The target is a TOBE domain-containing protein from Sphingomonadaceae, and the sequence shown may be only one domain of it.

Target sequence: MIEEADADGVTVRLPDGHAVRASVAGAAGATVTLGVRPEHLVPDAAGPFAGPVELFERLGPLSFAHLGARGAIGTVVAQLPGDRRVTLGETLAFGIAPDRVHLFGSDGRALPRLPA

Starting binder, an antibody Fv (VH and VL): VH: DVQLQESGPSLVKPSQTLSLTCSVTGDSITSGFWSWIRKFPGNRLEYMGYVDGSGNTYYNPSLKSRISITRDTSKNQYYLDLNSVTTEDTATYYCANLRGKYWGQGTLVTVSA VL: DIVLTQSPATLSVTPGNSVSLSCRASQSIDAFLHWYQQKSHESPRLLIKYVYFRDSGIPSRFRGRGRGTRFRLSINSVETEDFGMYFCQQRLNLNSTFGGGTKLEIK

Backbone model:
């Protein structure tokens, strides 16, 4: 749900109570679907996306961690370097730049992006 | 209310181990990322590392040979051990949970002969 | 390590005037730059995350800009409560680093 909107973007509250900024236009109170690409997530112990690793895929130079998400968000997938070692069930946290966060309305349409 | 409080000696001799405790109230250290950060004289900050709720650690590479961050979940405390200290390790040490935006008050540790 | 260079080291300002603080990264950190304030006898406080976005409760006179390697924090119409230390922090990866700080003091 969009909790706050201003000229620079919106704040979306995740089901676990953490907040994510997105550089899109929107209205407070709207229910939205959040989309992020795995390569845009960066490891960050202070980041808003966190969860236990449910699946870990090693694909040569790249690895992908599939994080369990509480609530209605679904699974978050993060790209990691291929030599990164991760234990299943380990909690990882990630950040993302607000202009890489995509929001979709209840009609499935993307919310308009604000200029960079 | 989550509170973090540093404790330990304020004076440590060179070559010894600097040991600090962070006592956490209002939240369980069995989840989250529990960090140590220090501020040197002259106001330079250094991120030292963390221990997470499952006991996994991350250490600043510049400290990796000397640092250990551990926890005791039954006491809801986590710890910093910094080995082989020199006067350059004199700093104010903070425990912190950056994701939750919680910091301790900081404790000054002086390394002096 | 990614080095963050803050300038100036000290900024003297009369309340009511505006200032701009610089943070320069030794390599691109995209938008993964955050700003903290630390007043005397206090712990650091997060001001701005991801270059532009004020944390909850931070006054609108604080504004950030930049991307890549060059970043600025602006404070419009400085108030007496704004004096203290300001640090930038990069969180591009787990090896997070801070700038050397800018002291904002009364002129």
């Amino acid at each position: 749900m969009i909790e706050e909107a201003d000229a620079d973007g919106v704040t979306v509250r995740l089901p676990d109570g953490h907040a994510v900024r997105a550089s899109v236009a929107g209205a407070a109170g709207a229910t939205v679907t959040l989309g992020v690409r795995p390569e845009h997530l960066v490891p960050d112990a202070a980041g808003p996306f966190a969860g236990p690793v449910e699946l870990f895929e090693r694909l040569g130079p790249l690895s992908f961690a599939h994080l369990g998400a509480r609530g209605a968000i679904g699974t978050v997938v993060a790209q990691l370097p291929g030599d990164r070692r991760v234990t299943l069930g380990e909690t990882l946290a990630f950040g993302i730049a607000p202009d890489r966060v995509h929001l979709f309305g209840s009609d499935g349409r993307a919310l308009p992006r604000l200029p960079a | 209310d989550v509170q973090l409080q540093e404790s330990g000696p304020s004076l440590v001799k060179p070559s010894q181990t600097l040991s600090l405790t962070c006592s956490v109230t209002g939240d369980s250290i069995t989840s989250g990322f529990w960090s140590w950060i220090r501020k040197f004289p002259g106001n330079r900050l250094e991120y030292m590392g963390y221990v997470d709720g499952s006991g996994n650690t991350y250490y600043n590479p510049s400290l990796k040979s000397r640092i250990s961050i551990t926890r005791d979940t039954s006491k809801n405390q986590y710890y910093l051990d910094l080995n082989s200290v020199t006067t350059e390790d004199t700093a104010t040490y903070y425990c912190a949970n950056l994701r939750g935006k919680y910091w301790g008050q900081g404790t000054l540790v002086t390394v002096s002969a | 390590d990614i080095v963050l260079t803050q300038s100036p080291a000290t900024l003297s300002v009369t309340p009511g005037n505006s200032v701009s603080l610089s943070c320069r990264a030794s390599q691109s950190i995209d938008a993964f730059l955050h700003w903290y304030q630390q007043k005397s006898h206090e712990s650091p406080r997060l001001l701005i995350k991801y270059v532009y976005f004020r944390d909850s409760g931070i006054p609108s006179r604080f504004r950030g800009r930049g991307r890549g390697t060059r970043f600025r924090l602006s404070i419009n119409s400085v108030e007496t409560e704004d004096f203290g230390m300001y640090f930038c922090q990069q969180r591009l990866n787990l090896n997070s680093t801070f700038g050397g700080g800018t002291k904002l003091e009364i002129k």

Everything below, structures and outcomes alike, is computed rather than measured, so experiments could disagree. Binder residues carry H: or L: for heavy or light chain; residues without a prefix belong to the target. Numbers simply count along each chain.

The site is a mixed surface. Its middle is a loop running from V42 to P48, small and mostly nonpolar apart from D44. The heavy chain covers one side, where H:F33 in CDR-H1 packs on A45, T91, L92 and A93, and H:R99 in CDR-H3 reaches H18, A46 and the backbone of G47 and P48. The light chain covers the other, with L:F32 and L:Y50 against V42 and the I96 to P98 stretch, and L:R91 in a salt bridge with D44. Acidic residues (E4, D6, D8, D16, E90, D99) are scattered around the edges, along with a few basic ones such as R21 and R84.

## Mutant 1: H:D52S, L:D30S, L:F53L

This mutant is predicted to bind better than the start, so all three edits carry forward. In CDR-H2, H:D52 sits close to E90, acid beside acid; H:S52 has no steady contact. In CDR-L1, L:D30 touches nothing steadily, and L:S30 just grazes A97. In CDR-L2, L:F53 packs on D8, R21 and P98, while the smaller L:L53 rests on T11, A19 and V20. Removing the like charge near E90 probably helps, but the three edits aren't separated.

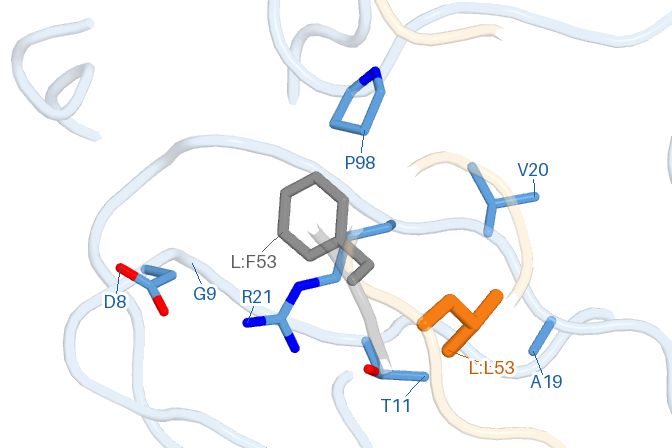
L:F53L with target residues including D8, T11, A19, R21 and P98; the old side chain is gray, the new one orange and the target's residues blue. The close-ups each come from a single predicted structure, whose polar contacts are dashed; the description keeps to bonds found in a majority of the models.

## Mutant 2: H:F33V, H:R99Y, L:L92W

Predicted affinity falls sharply, and the current lead stays. In the lead, H:F33 packs on A45, T91, L92 and A93. H:R99 pairs with D16, hydrogen-bonds to H18 and to the backbone of G47 and P48, and packs on H18, A46 and A50. L:L92, in CDR-L3, only grazes V42 and P43. The mutant has no reliable modelled placement, so its new contacts can't be read. A likely factor is that tyrosine lacks the positive charge arginine offers D16, though the other edits may share the blame.

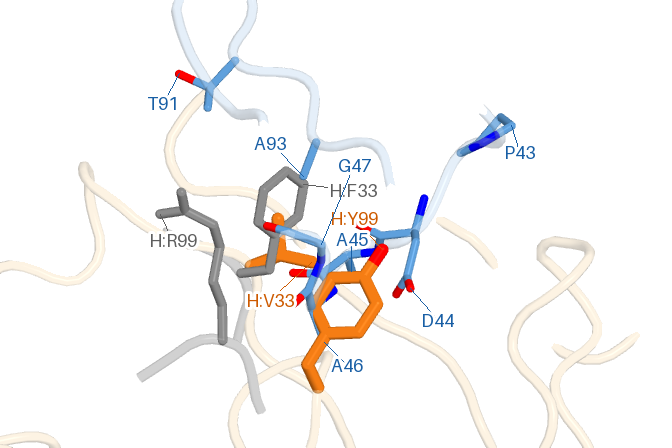
H:R99Y and H:F33V, laid onto the earlier design's pose, with target residues including D44, A45, A46, G47, T91 and A93.

## Mutant 3: H:L98Y, L:F32L

Computed binding goes far down, and neither edit is kept. H:L98, in CDR-H3, has only a light touch on A46. L:F32, in CDR-L1, does more, packing on V42, I96 and A97. The model again gives no trustworthy position for the mutant. Leucine is still nonpolar but lacks the flat aromatic ring, which may matter on this patch; H:L98Y can't be ruled out as a cause.

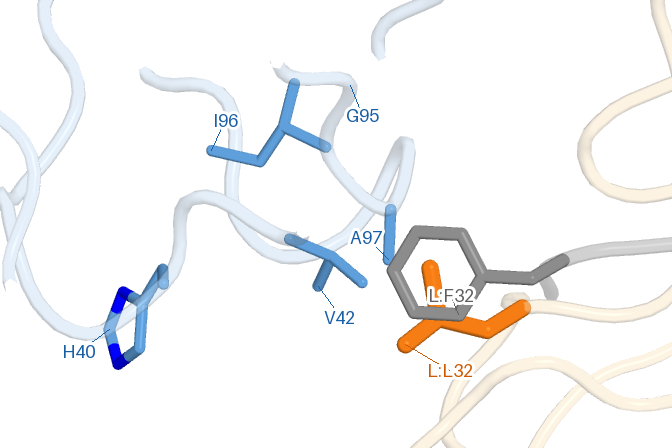
L:F32L with target residues H40, V42, G95, I96 and A97.

## Mutant 4: H:G100D, L:L92Y

This mutant is predicted to bind better than the current lead and replaces it. H:G100, in CDR-H3, has no steady contact, while H:D100 lightly meets H18. L:L92 brushes V42 and P43; L:Y92 brushes V42 alone. Nearby, L:L53 now also packs on R21. An acid next to a histidine is a plausible source of the gain, but these are small changes and don't fully explain it.

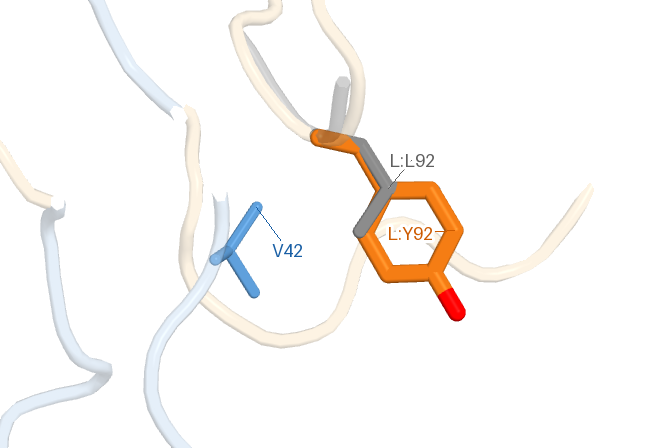
L:L92Y with target residue V42.

## Mutant 5: H:L98E, L:L94E, L:S96P

Predicted affinity rises again, and this mutant becomes the current lead. The clearest new contact is in CDR-L3: L:L94 packs on P43, and L:E94 keeps that packing while adding a salt bridge with R84. H:E98 touches A46 as lightly as H:L98 did, and position L:96 has no steady contact before or after. Elsewhere, H:S54 now packs on E90, L:F32 reaches G95, and L:K49 hydrogen-bonds to the backbone of A46, while L:L53 lets go of R21. The new opposite-charge pair is the likeliest contributor, though it wasn't tested alone.

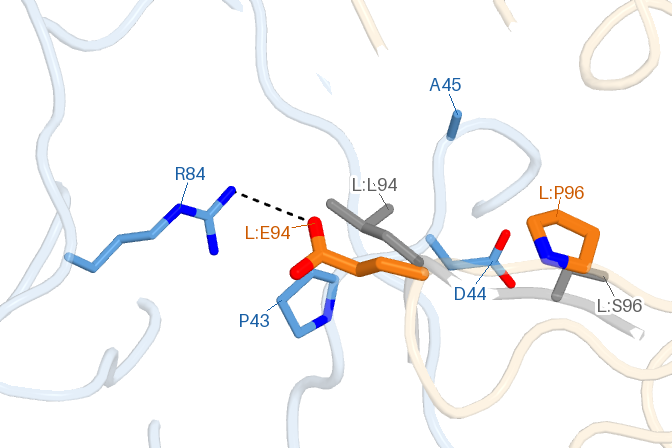
L:L94E and L:S96P with target residues P43, D44, A45 and R84.

## Mutant 6: H:S31T, H:K101A, L:N93T

Computed binding barely moves, so the current lead stays. None of the three original residues has a steady target contact. H:T31, in CDR-H1, comes to graze R70, while H:A101 and L:T93 still meet nothing. L:E94 no longer packs on P43. Edits this far from the target's surface would be expected to matter little, and together these do.

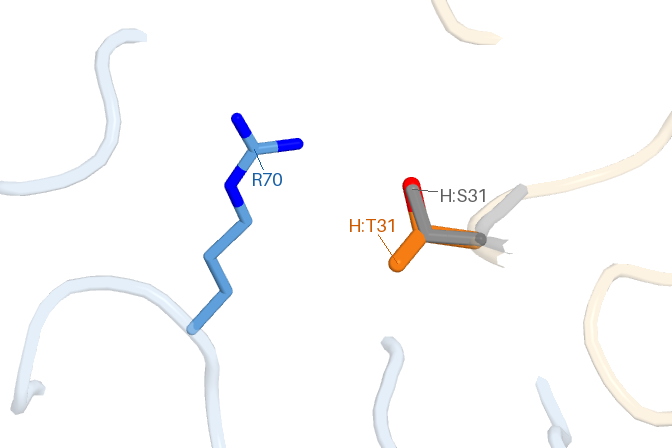
H:S31T with target residue R70.

## Mutant 7: L:F32V, L:L53R

This mutant is predicted to bind far worse, and the lead is unchanged. L:F32 packs on V42, G95, I96 and A97; L:L53 packs on T11 and A19. With no dependable pose for the mutant, the replacements' contacts are unknown. Valine is much smaller than phenylalanine, and arginine brings charge to a spot where leucine makes nonpolar contact. Either could hurt, and the result doesn't say which does.

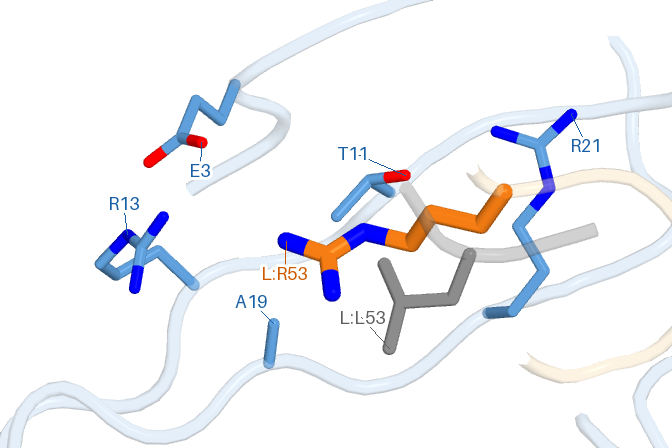
L:L53R with target residues E3, T11, R13, A19 and R21.

## Mutant 8: H:N56H, H:R99Y, L:Y50R

Predicted affinity drops by a large margin, and nothing carries forward. H:N56, in CDR-H2, packs on E90. H:R99 holds its salt bridge with D16 and its cluster of contacts around H18 and A46 to P48. L:Y50, in CDR-L2, hydrogen-bonds to D44 and packs on P48, G95 and P98. The mutant's position isn't modelled with confidence. Losing the arginine's charge is again a reasonable suspect, but L:Y50 is a well-connected residue too.

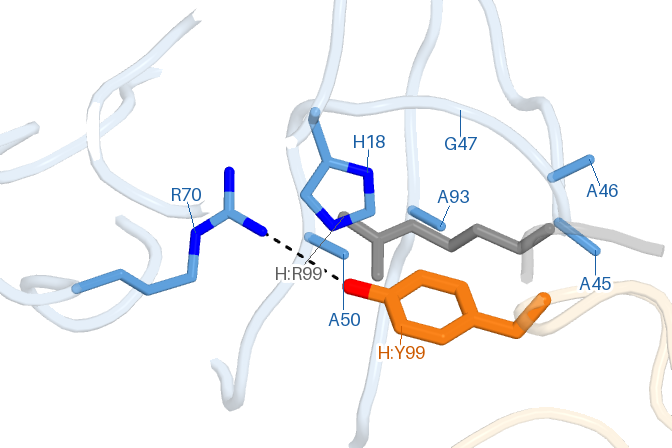
H:R99Y with target residues including H18, A45, A46, G47 and A50.

## Mutant 9: H:S54F, L:R54V, L:R91Y

These edits are predicted to diminish binding severely, and the current lead holds. H:S54 packs on E90 and hydrogen-bonds to the backbone of T91. L:R54 forms salt bridges with E4 and D6, and L:R91 forms one with D44 while packing on D44 and A46. No confident arrangement emerges for the mutant. Valine and tyrosine can't replace the positive charges facing those acids, which probably costs binding, and the bulky H:F54 may add to it.

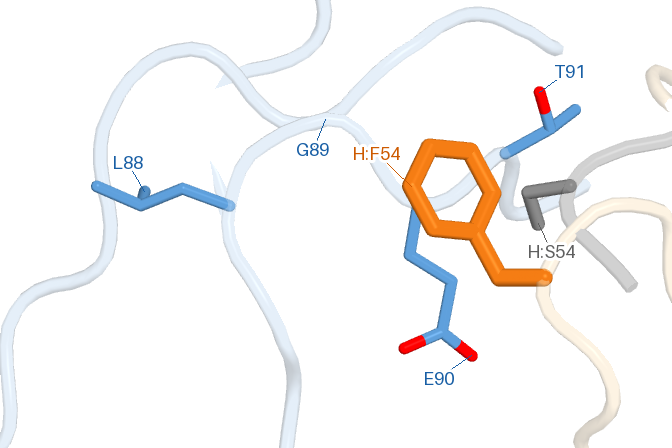
H:S54F with target residues L88, G89, E90 and T91.

## Mutant 10: H:R99Q, L:A31S, L:E94L

This mutant is predicted to bind worse than the current lead, which stays. Here the new contacts are visible. H:Q99 still packs on A46 and hydrogen-bonds to the backbone of G47, but loses D16, H18, A50 and P48. L:L94 loses both P43 and the salt bridge with R84. L:S31 packs on A97 just as L:A31 did. H:D100 also loses its hydrogen bond to H18, and L:Y92 its packing on V42. Two salt bridges disappear with the two charged side chains, a likely reason for the drop.

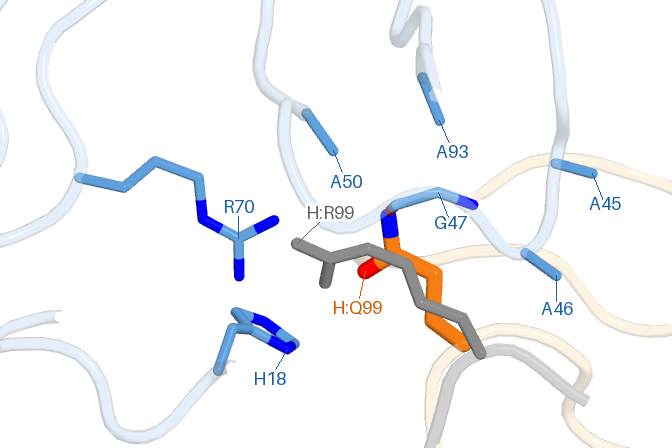
H:R99Q with target residues including H18, A45, A46, G47 and A50.

## Mutant 11: H:N56E, H:D100N, L:R91Y

Computed binding goes down steeply, so the lead remains. H:E56 still packs on E90, but now sets acid against acid. H:N100 keeps the hydrogen bond to H18. L:Y91 keeps its packing on D44 and A46 yet loses the salt bridge with D44. Farther off, L:R65 drops its salt bridge with D8 and L:E94 its packing on P43. The charge changes at E90 and D44 are both unfavorable on paper; their shares can't be split.

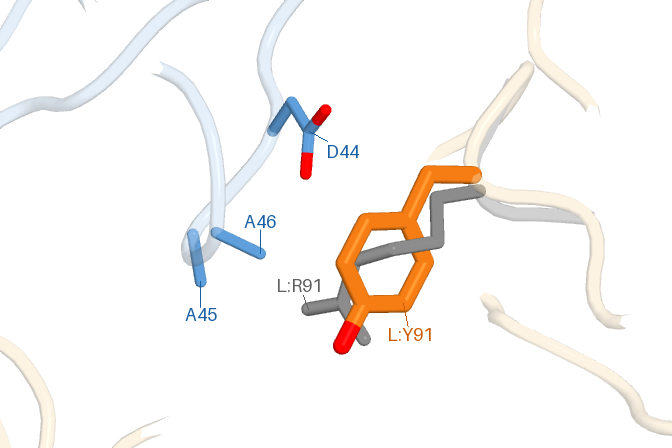
L:R91Y with target residues D44, A45 and A46.

## Mutant 12: H:N56A, L:A31L, L:R91Y

Again the mutant is predicted to bind far worse, and the current lead is kept. H:A56 still packs on E90. L:L31 adds P98 and D99 to its contact with A97, and L:Y91 packs on D44, A45 and A46. Packing at the edited positions is therefore kept or extended, but the salt bridge from L:R91 to D44 is gone, and L:Y92 no longer packs on V42. The lost charge pair is the likeliest culprit, though the contacts alone hardly account for so large a fall.

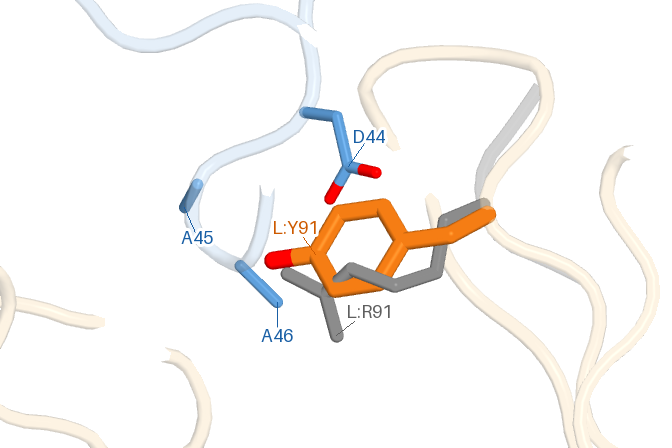
L:R91Y, here alongside H:N56A and L:A31L, with target residues D44, A45 and A46.

## Mutant 13: H:R99S, L:A31S, L:E94G

Predicted affinity falls, and the lead doesn't change. H:S99 only skims A45 and A46, leaving behind every polar contact H:R99 makes. L:G94 has no steady contact, so the salt bridge with R84 goes as well. L:S31 holds on to A97. H:E98 gains packing on A45, while H:D100 loses its hydrogen bond to H18. Serine is too short and uncharged to stand in for arginine, a probable part of the loss.

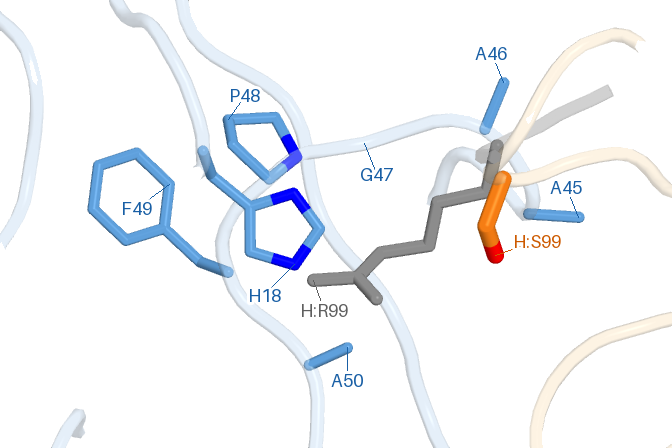
H:R99S with target residues including H18, A45, A46, G47, P48 and A50.

## Mutant 14: L:D55L, L:N93T

This one comes out level with the current lead in predicted binding, and isn't adopted. L:D55, in CDR-L2, and L:N93, in CDR-L3, have no steady target contact, and neither do their replacements. H:E98 picks up packing on A45, and H:D100 loses its hydrogen bond to H18. With no direct contact to gain or lose at either position, little change is reasonable.

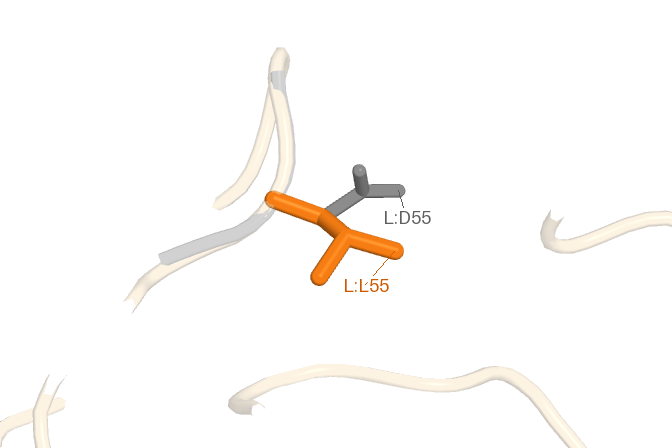
L:D55L, with no target residue close enough to be drawn.

## Mutant 15: L:F32I, L:Y50N, L:Y52S

Binding is predicted to be far weaker, and the lead stands. All three edits remove aromatic rings. L:F32 packs on V42, G95, I96 and A97; L:Y50 hydrogen-bonds to D44 and packs on P48, G95 and P98; L:Y52 packs on D8, R21 and P98. The modelled pose is too uncertain to show what replaces them. Losing so much aromatic surface at once is a likely cause, with no way to rank the three.

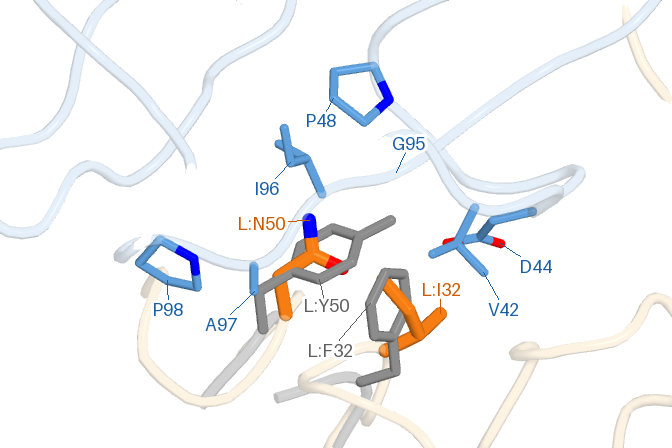
L:F32I and L:Y50N with target residues including V42, D44, P48, I96, A97 and P98.

## Mutant 16: H:S54T, L:Y50I, L:L53Y

This mutant is predicted to bind far worse, leaving the lead in place. H:T54 still packs on E90 but loses the hydrogen bond to the backbone of T91. L:I50 keeps only P98, giving up D44, P48 and G95. L:Y53 leaves T11 and A19 to pack on R21 and hydrogen-bond to its backbone. Isoleucine has no polar group to offer D44, which probably contributes, though all three positions shift.

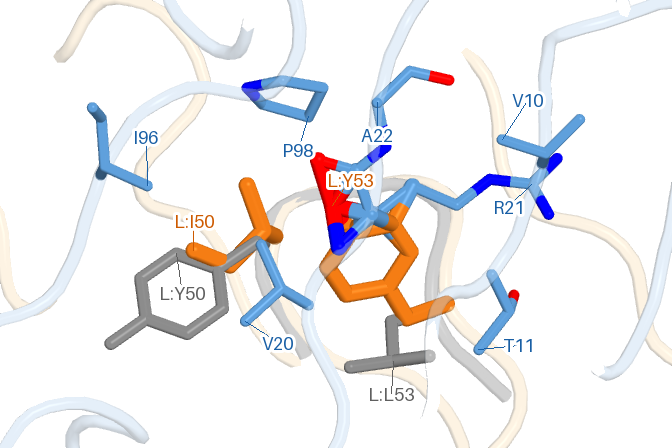
L:Y50I and L:L53Y with target residues including T11, V20, R21, I96 and P98.

## Mutant 17: H:D100Y, L:F32H, L:H34R

Predicted affinity goes down, and the current lead is retained. H:Y100 keeps the hydrogen bond to H18 and also packs on it. L:H32 holds V42 and I96 but loses G95 and A97. L:H34 grazes D44, whereas L:R34 grazes A46. Around them, L:K49 loses its hydrogen bond to the backbone of A46, and L:Y50 loses D44 and P48 while gaining I96. Histidine is more polar than phenylalanine and may suit this nonpolar patch less well.

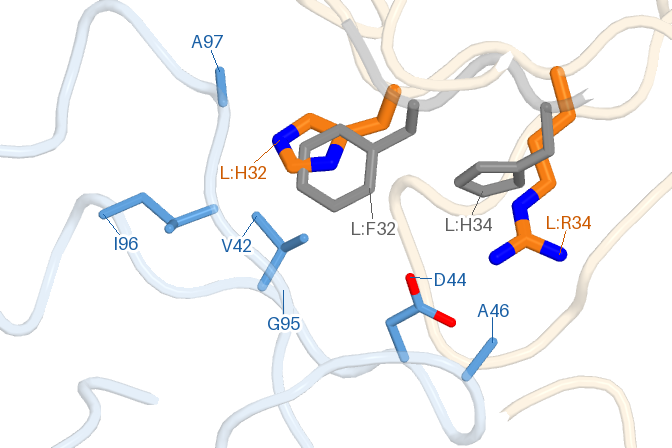
L:F32H and L:H34R with target residues V42, D44, A46, G95, I96 and A97.

## Mutant 18: H:E98L, H:R99Q, L:Y92R

This mutant, too, is predicted to bind worse than the current lead. H:L98 brushes A46 just as H:E98 does. H:Q99 packs on H18 and A46 and hydrogen-bonds to the backbone of G47, but loses D16, A50 and P48. L:R92 touches V42 more lightly than L:Y92. L:F32 also lets go of G95, and L:K49 of the A46 backbone. The uncharged glutamine can't form the salt bridge with D16, a likely share of the loss.

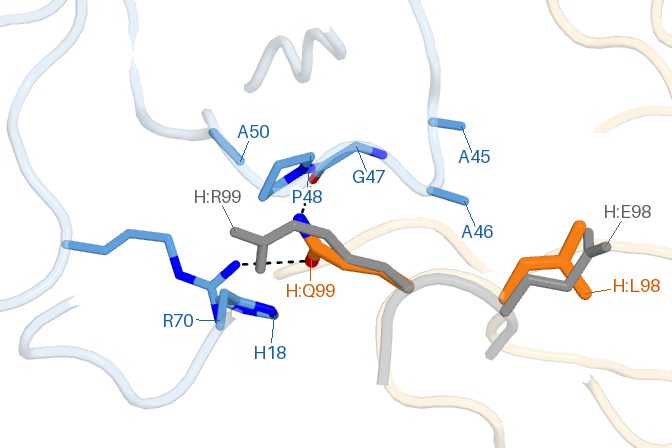
H:R99Q and H:E98L with target residues including H18, A45, A46, G47, P48 and A50.

## The best design and what this target wants

The overall best is mutant 5, predicted to bind far better than the start. It carries H:D52S, H:L98E, H:G100D, L:D30S, L:F53L, L:L92Y, L:L94E and L:S96P.

Final binder: VH: DVQLQESGPSLVKPSQTLSLTCSVTGDSITSGFWSWIRKFPGNRLEYMGYVSGSGNTYYNPSLKSRISITRDTSKNQYYLDLNSVTTEDTATYYCANERDKYWGQGTLVTVSA VL: DIVLTQSPATLSVTPGNSVSLSCRASQSISAFLHWYQQKSHESPRLLIKYVYLRDSGIPSRFRGRGRGTRFRLSINSVETEDFGMYFCQQRYNENPTFGGGTKLEIK

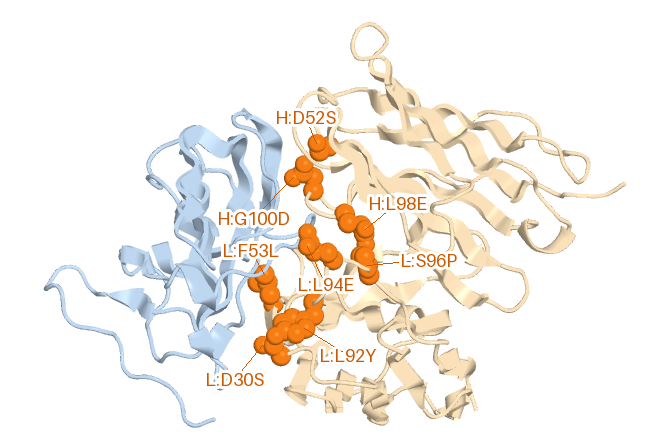
The whole final complex, target pale blue and binder pale orange, with the side chains that differ from the start as orange spheres.

The predictions favor a binder that meets the target's acids with positive charge and its nonpolar loops with aromatic rings. H:99 looks like the heavy chain's anchor and favors arginine: every mutant with tyrosine, glutamine or serine there is predicted to bind worse, always alongside other edits. L:91 also favors arginine, facing D44; tyrosine appears there only in mutants that fall far, even when its packing survives.

L:32 favors phenylalanine against V42 and the G95 to A97 stretch, since leucine, valine, isoleucine and histidine all come with losses. L:50 favors tyrosine, which combines packing with a hydrogen bond to D44. L:53 seems to prefer a modest nonpolar side chain such as leucine, and L:94 an acid that can pair with R84. Those readings, too, come from combined edits.

Near E90, avoid adding acids, and treat H:54 and H:56 cautiously, because no replacement tried there comes with a gain. Positions without steady contact, such as L:55 and L:93, appear tolerant and are a poor place to look for large improvements. The most useful next step would be single edits at H:99, L:91 and L:32, to show how much each matters by itself.